# A nanobody against a VOC domain-containing protein

How does a binder cover a surface where oily aromatic rings sit among acidic side chains? The rings favor nonpolar company, while carboxylates are costly to bury without hydrogen-bond partners. This site on a VOC domain-containing protein presents both to a nanobody. Every structure and outcome here is computed, and none has been confirmed by experiment.

Target: MIKGFGGIFWRTRNLEAIKKWYSDVLQVEIEDWNGTVIKPQAGNETIFSFFSENDSYFPTEQQVMLNFQVYNLDETIKHLEQIGVPLAKKKESSEFGQFIWIEDPEGRLIELWEK

Starting nanobody: QVQLVESGGGLVQAGGSLRLSCAASGRTLSDYTIGWFRQAPGKEREIVGAIIFNIGLTYYADSVRGRVTISRDYAQNTVYLQMNSLKPEDTAVYYCAALESSYPSKTGGPEEFDYWGQGTQVTVSS

Numbering runs sequentially along each chain, not by an antibody scheme. Mutations are always in the binder, and each trial modifies the parent, the best design so far.

At the start, the binder's CDR2 covers target I47, F96 and W113. Its CDR3 reaches from target D55 and Y57, across the strand residues F99 and W101, to the loop carrying S94 and E95.

## CDR3 and the aromatic patch

What would you expect from Y59R/Y103H/G109N? Expect weaker binding. In the parent, Y59 in CDR2 rests on target E95 and F96, and G109 grazes E95. Y103 lies against target F51, D55 and Y57, hydrogen-bonding to D55. The variant has no reliable pose; replacing both tyrosines with more polar groups may cost nonpolar contact.

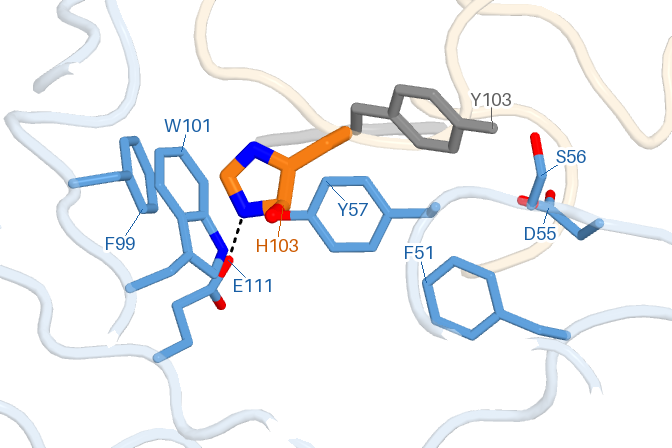
Y103H near target F51, D55 and Y57, with the old side chain gray, the new one orange and target residues blue. Here and below, any dashes link polar atoms that lie close in one sampled model; only those that persist from model to model count as bonds in the text.

Is the interaction likely to be reinforced by Y103G/S105H? No, it is likely undermined. Glycine removes the ring and hydroxyl at 103, while histidine adds bulk where the small S105 meets target F99 and W101. Either could matter, and the placement is too uncertain to say which.

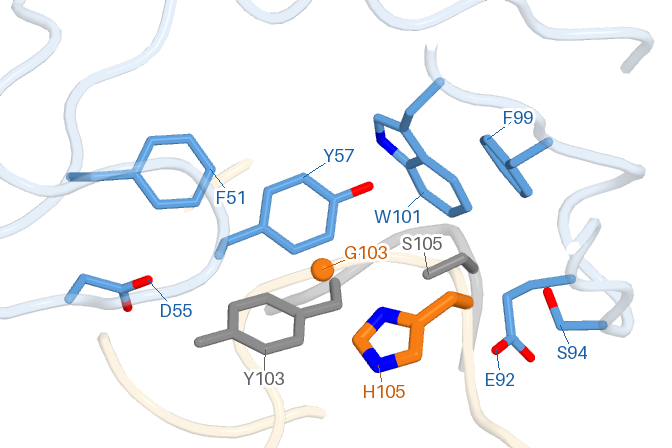
Y103G and S105H among target F51, D55, Y57, F99 and W101.

Is Y59A/Y103D/P104V a stronger or weaker binder than the parent? Weaker, by prediction, with no dependable pose. The parent's P104 touches target F99 and hydrogen-bonds through its backbone to target S94. Valine may loosen that stretch, alanine removes a ring from target F96, and aspartate brings negative charge toward target D55.

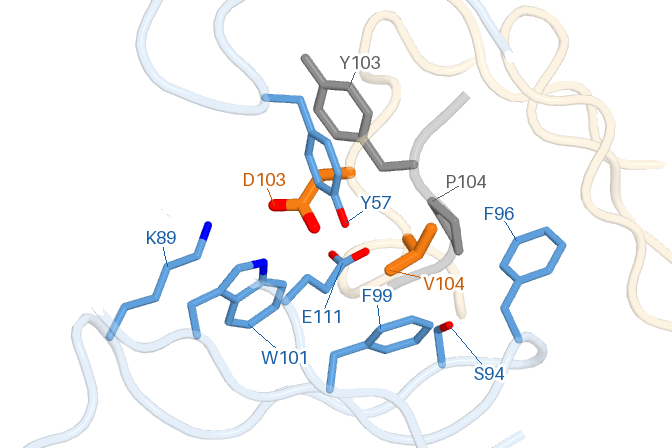
Y103D and P104V with target Y57, S94, F96 and F99.

Is S105W/K106P/G108R going to bind worse or better? Worse, the model says, and it settles on no clear arrangement. Tryptophan may crowd target F99 and W101. Proline, replacing a lysine that skims target S94, restricts the backbone, and arginine might disturb G108's backbone hydrogen bond to target E95.

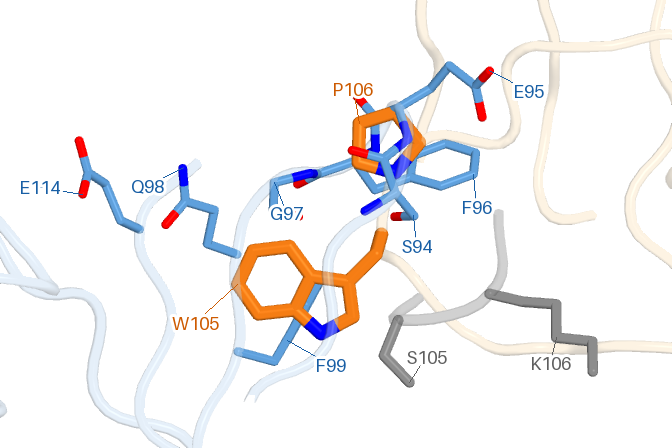
S105W and K106P overlaid on the parent's pose, near target S94, E95, F96 and F99.

Is I55L/Y103W/S105T neutral for binding? No, it is predicted to be beneficial, and it becomes the parent. W103 trades the tyrosine's contacts with target F51 and D55 for I47, F99 and W113, keeps Y57, and hydrogen-bonds to E111. T105 retains target F99 and W101, adds Y57, and hydrogen-bonds to E92 and, backbone to backbone, S93. In CDR2, L55 keeps target I47 but leaves S49.

Indole and threonine each combine nonpolar surface with a hydrogen-bond donor, which plausibly suits rings mixed with acids. No single mutation can claim the gain, however.

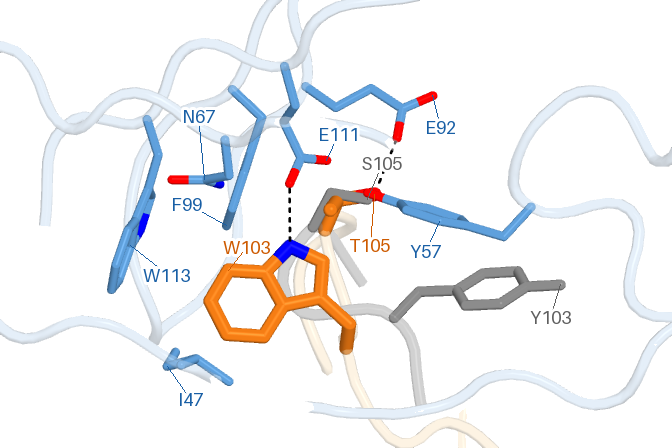
Y103W and S105T with target I47, Y57, E92, F99, E111 and W113.

## The target loop from S93 to F96

Is T33D/S102N/T107I expected to increase affinity? No, a large decrease is expected, with no trustworthy pose. In the parent, T33 in CDR1 leans on target F96, where a carboxylate would be a poor neighbor. S102 only brushes target F51, and T107 the loop from S93 to E95, so their contacts explain little.

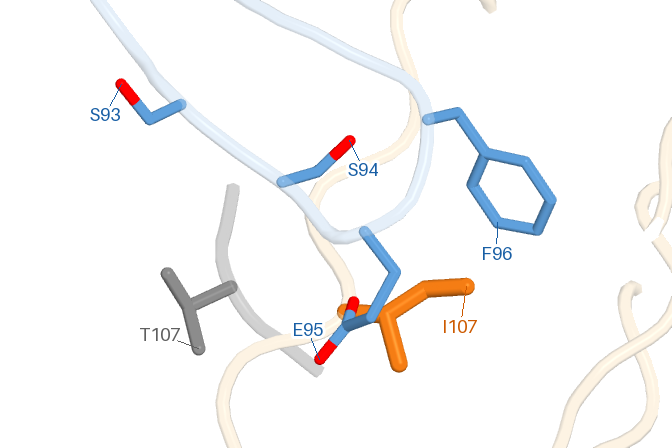
T107I overlaid on the parent's pose, beside target S93, S94, E95 and F96.

What would you expect from T107H/G108L? Expect much stronger binding; both mutations are carried forward. H107 stays as peripheral as the threonine was. Position 108, only lightly touching target E95 in this parent, now packs against E95 and F96 and hydrogen-bonds to E95 through its backbone.

Binder T33 loses its packing with target F96, and binder I47 with target E95. Leucine covering an aromatic ring is a plausible source of the gain, though it is not tested alone.

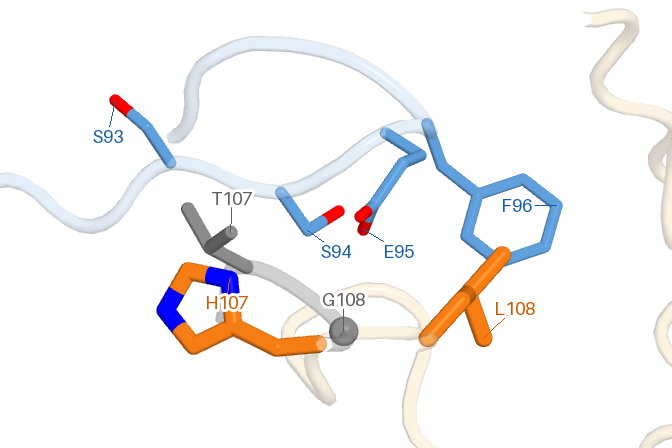
T107H and G108L along target S93, S94, E95 and F96.

Is the interaction likely to be reinforced by P104L/H107R/L108F? No, it is likely undermined severely. Yet L104 keeps proline's contacts with target Y57, S94 and F99 and adds F96. R107 settles against target S94, and F108 preserves leucine's contacts. These contacts do not explain the drop, although losing proline's rigidity might.

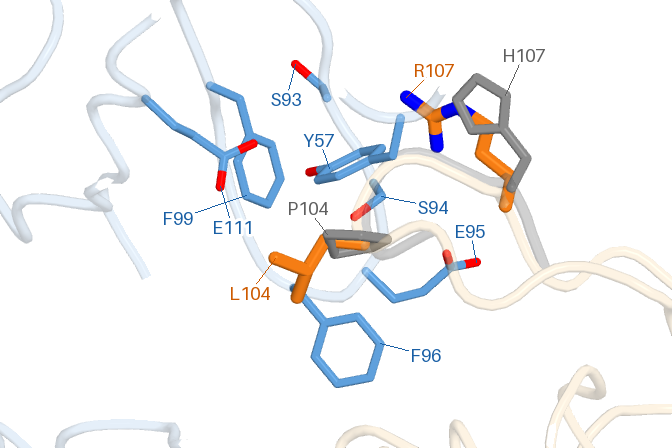
P104L and H107R near target Y57, S94, F96 and F99.

## The center of CDR3 and its neighbors

Is S102M/P104F stronger or weaker than the parent? It is predicted to be far weaker, and cannot be placed convincingly. Methionine enlarges a residue that scarcely reaches target F51. Phenylalanine replaces the compact proline against target Y57 and F99, perhaps crowding the site or freeing the backbone.

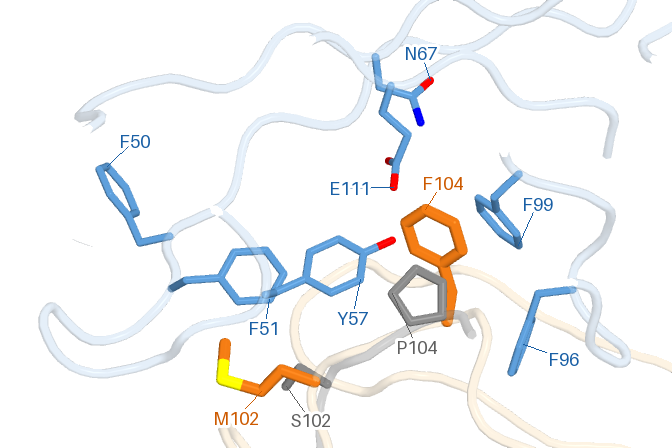
S102M and P104F overlaid on the parent's pose, near target F51, Y57 and F99.

Is T33S/T105D/H107R going to bind worse or better? Much worse, by prediction, with an unreliable pose. The parent's T33 and H107 make only glancing contact, but T105 hydrogen-bonds to target E92 and lies against F99 and W101. Aspartate would put an acid beside an acid, a reasonable suspect among these mutations.

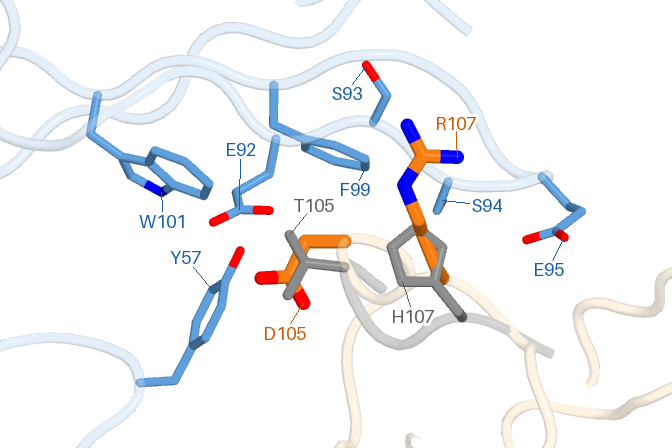
T105D and H107R with target E92, S94, F99 and W101.

Is I52M/Y59F/T105P neutral? No, it is predicted to be highly detrimental. In CDR2, M52 still meets target F96, and F59 still meets E95 and F96. P105 keeps target F99 and gains F96, but loses W101 and the hydrogen bond to E92. Binder P104 also loses its backbone bond to target S94. New packing elsewhere, including binder L57 on target K115, apparently does not compensate.

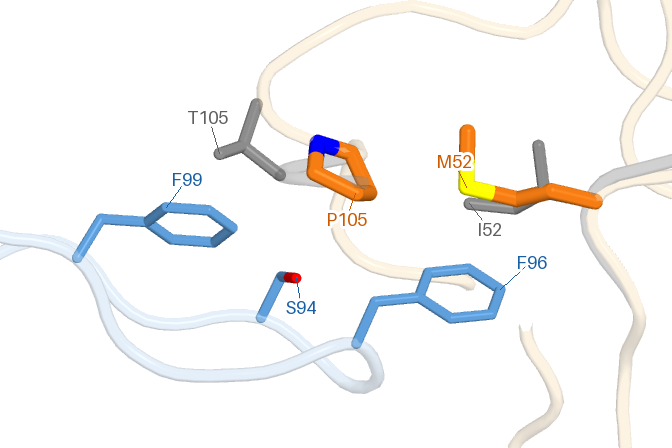
I52M and T105P near target S94, F96 and F99, with the parent overlaid on the variant's pose.

## CDR2 and the flanks of the site

Is L55F/W103I expected to increase affinity? No, a large decrease is expected. F55 broadens its contact from target I47 to include S49 and F51. In this parent, W103 is modelled against target S56 and Y57 and hydrogen-bonded to D55. Isoleucine keeps only Y57, suggesting that nonpolar character alone is not enough at 103.

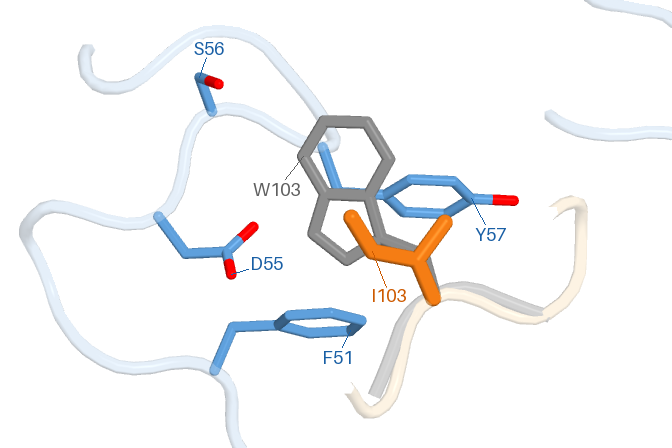
W103I beside target F51, D55, S56 and Y57.

What would you expect from T105S/L108Y? Expect much weaker binding, with no well-defined pose. Serine keeps a hydroxyl that could serve target E92, but drops a methyl group near F99 and W101. Tyrosine may fit target E95 and F96 less well than leucine. Both variants with an aromatic residue at 108 fare badly, though each carries other changes.

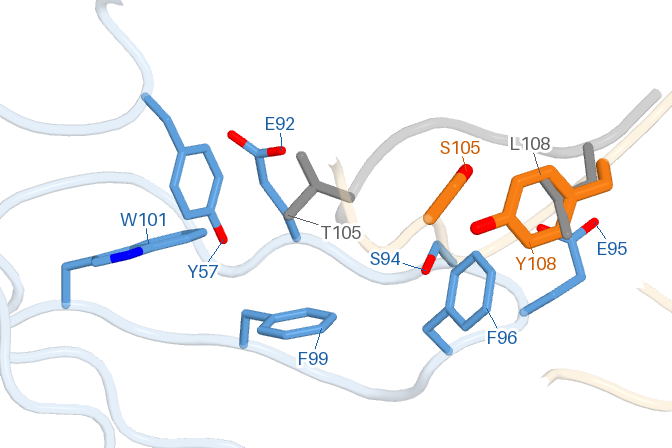
T105S and L108Y overlaid on the parent's pose, with target E92, E95, F96, F99 and W101.

Is the interaction likely to be reinforced by F53W/H107T? Yes, likely reinforced, and this becomes the parent. The restored T107 rests on target S94, which histidine only skimmed. Neither ring at 53 in CDR2 touches the target consistently, so any contribution there may be indirect.

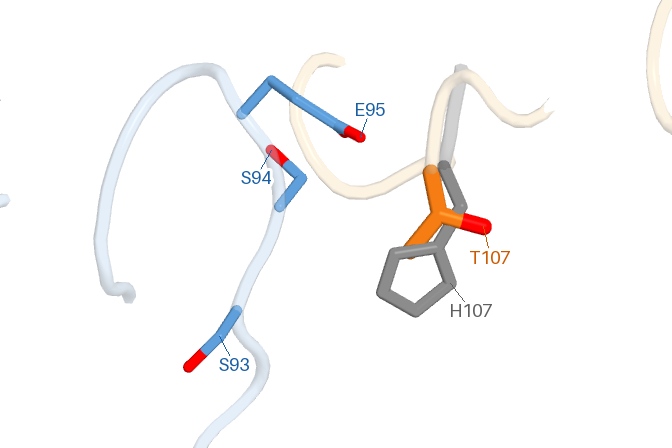
H107T beside target S93, S94 and E95.

Is A50W/L55I stronger or weaker than the parent? Far weaker in the prediction, with an uncertain placement. A50 in CDR2 just reaches target F96, and tryptophan may not fit there. Isoleucine alters the branching of L55, which now contacts target I47 and F51. The starting design docks with I55, making A50W the likelier, though unproven, cause.

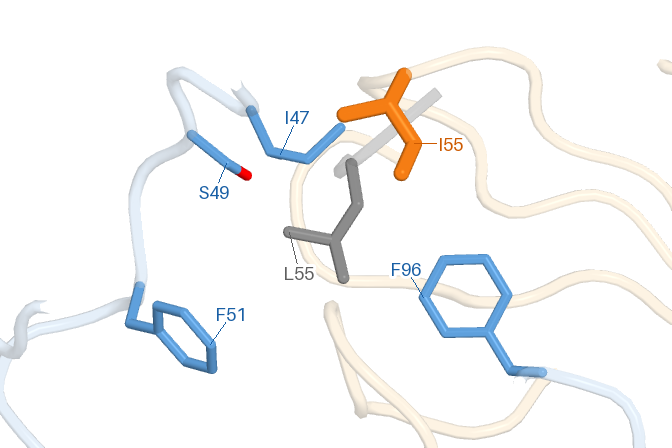
L55I near target I47, S49, F51 and F96.

## What the target wants

The best design carries F53W/I55L/Y103W/S105T/G108L. It has a confidently modelled interface and is predicted to bind far better than the start.

Final nanobody: QVQLVESGGGLVQAGGSLRLSCAASGRTLSDYTIGWFRQAPGKEREIVGAIIWNLGLTYYADSVRGRVTISRDYAQNTVYLQMNSLKPEDTAVYYCAALESSWPTKTLGPEEFDYWGQGTQVTVSS

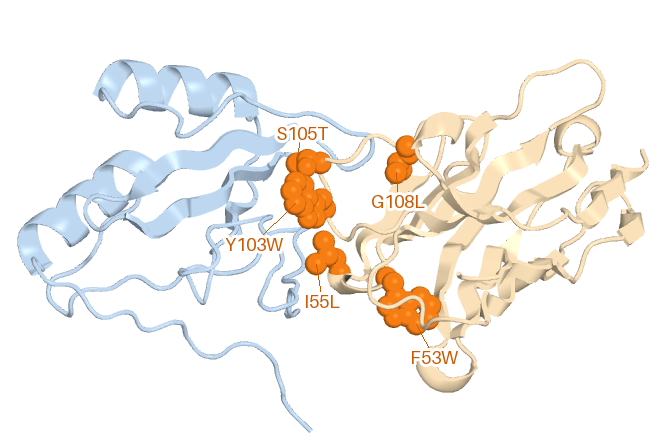
The final complex, with the target pale blue, the binder pale orange and side chains that differ from the start as orange spheres.

The predictions favor a CDR3 that pairs packing with hydrogen bonds. Position 103 suits a large aromatic donor, here tryptophan by target D55 and Y57. Proline at 104 sits against target Y57 and F99 and bonds through its backbone to S94. Threonine at 105 offers a hydroxyl to target E92 and nonpolar surface to F99 and W101. Threonine at 107 rests on target S94, and leucine at 108 covers E95 and F96.

In CDR2, the favored design surrounds target F96 with I52, L57 and Y59, and sets L55 against target I47 and F51. Binder N54 hydrogen-bonds to target S49 and the backbone of F50.

The predictions argue against acids at 33, 103 or 105, replacing P104, shrinking 103, and adding large rings at 50, 105 or 108. Because every trial combines mutations, these are tendencies rather than isolated effects.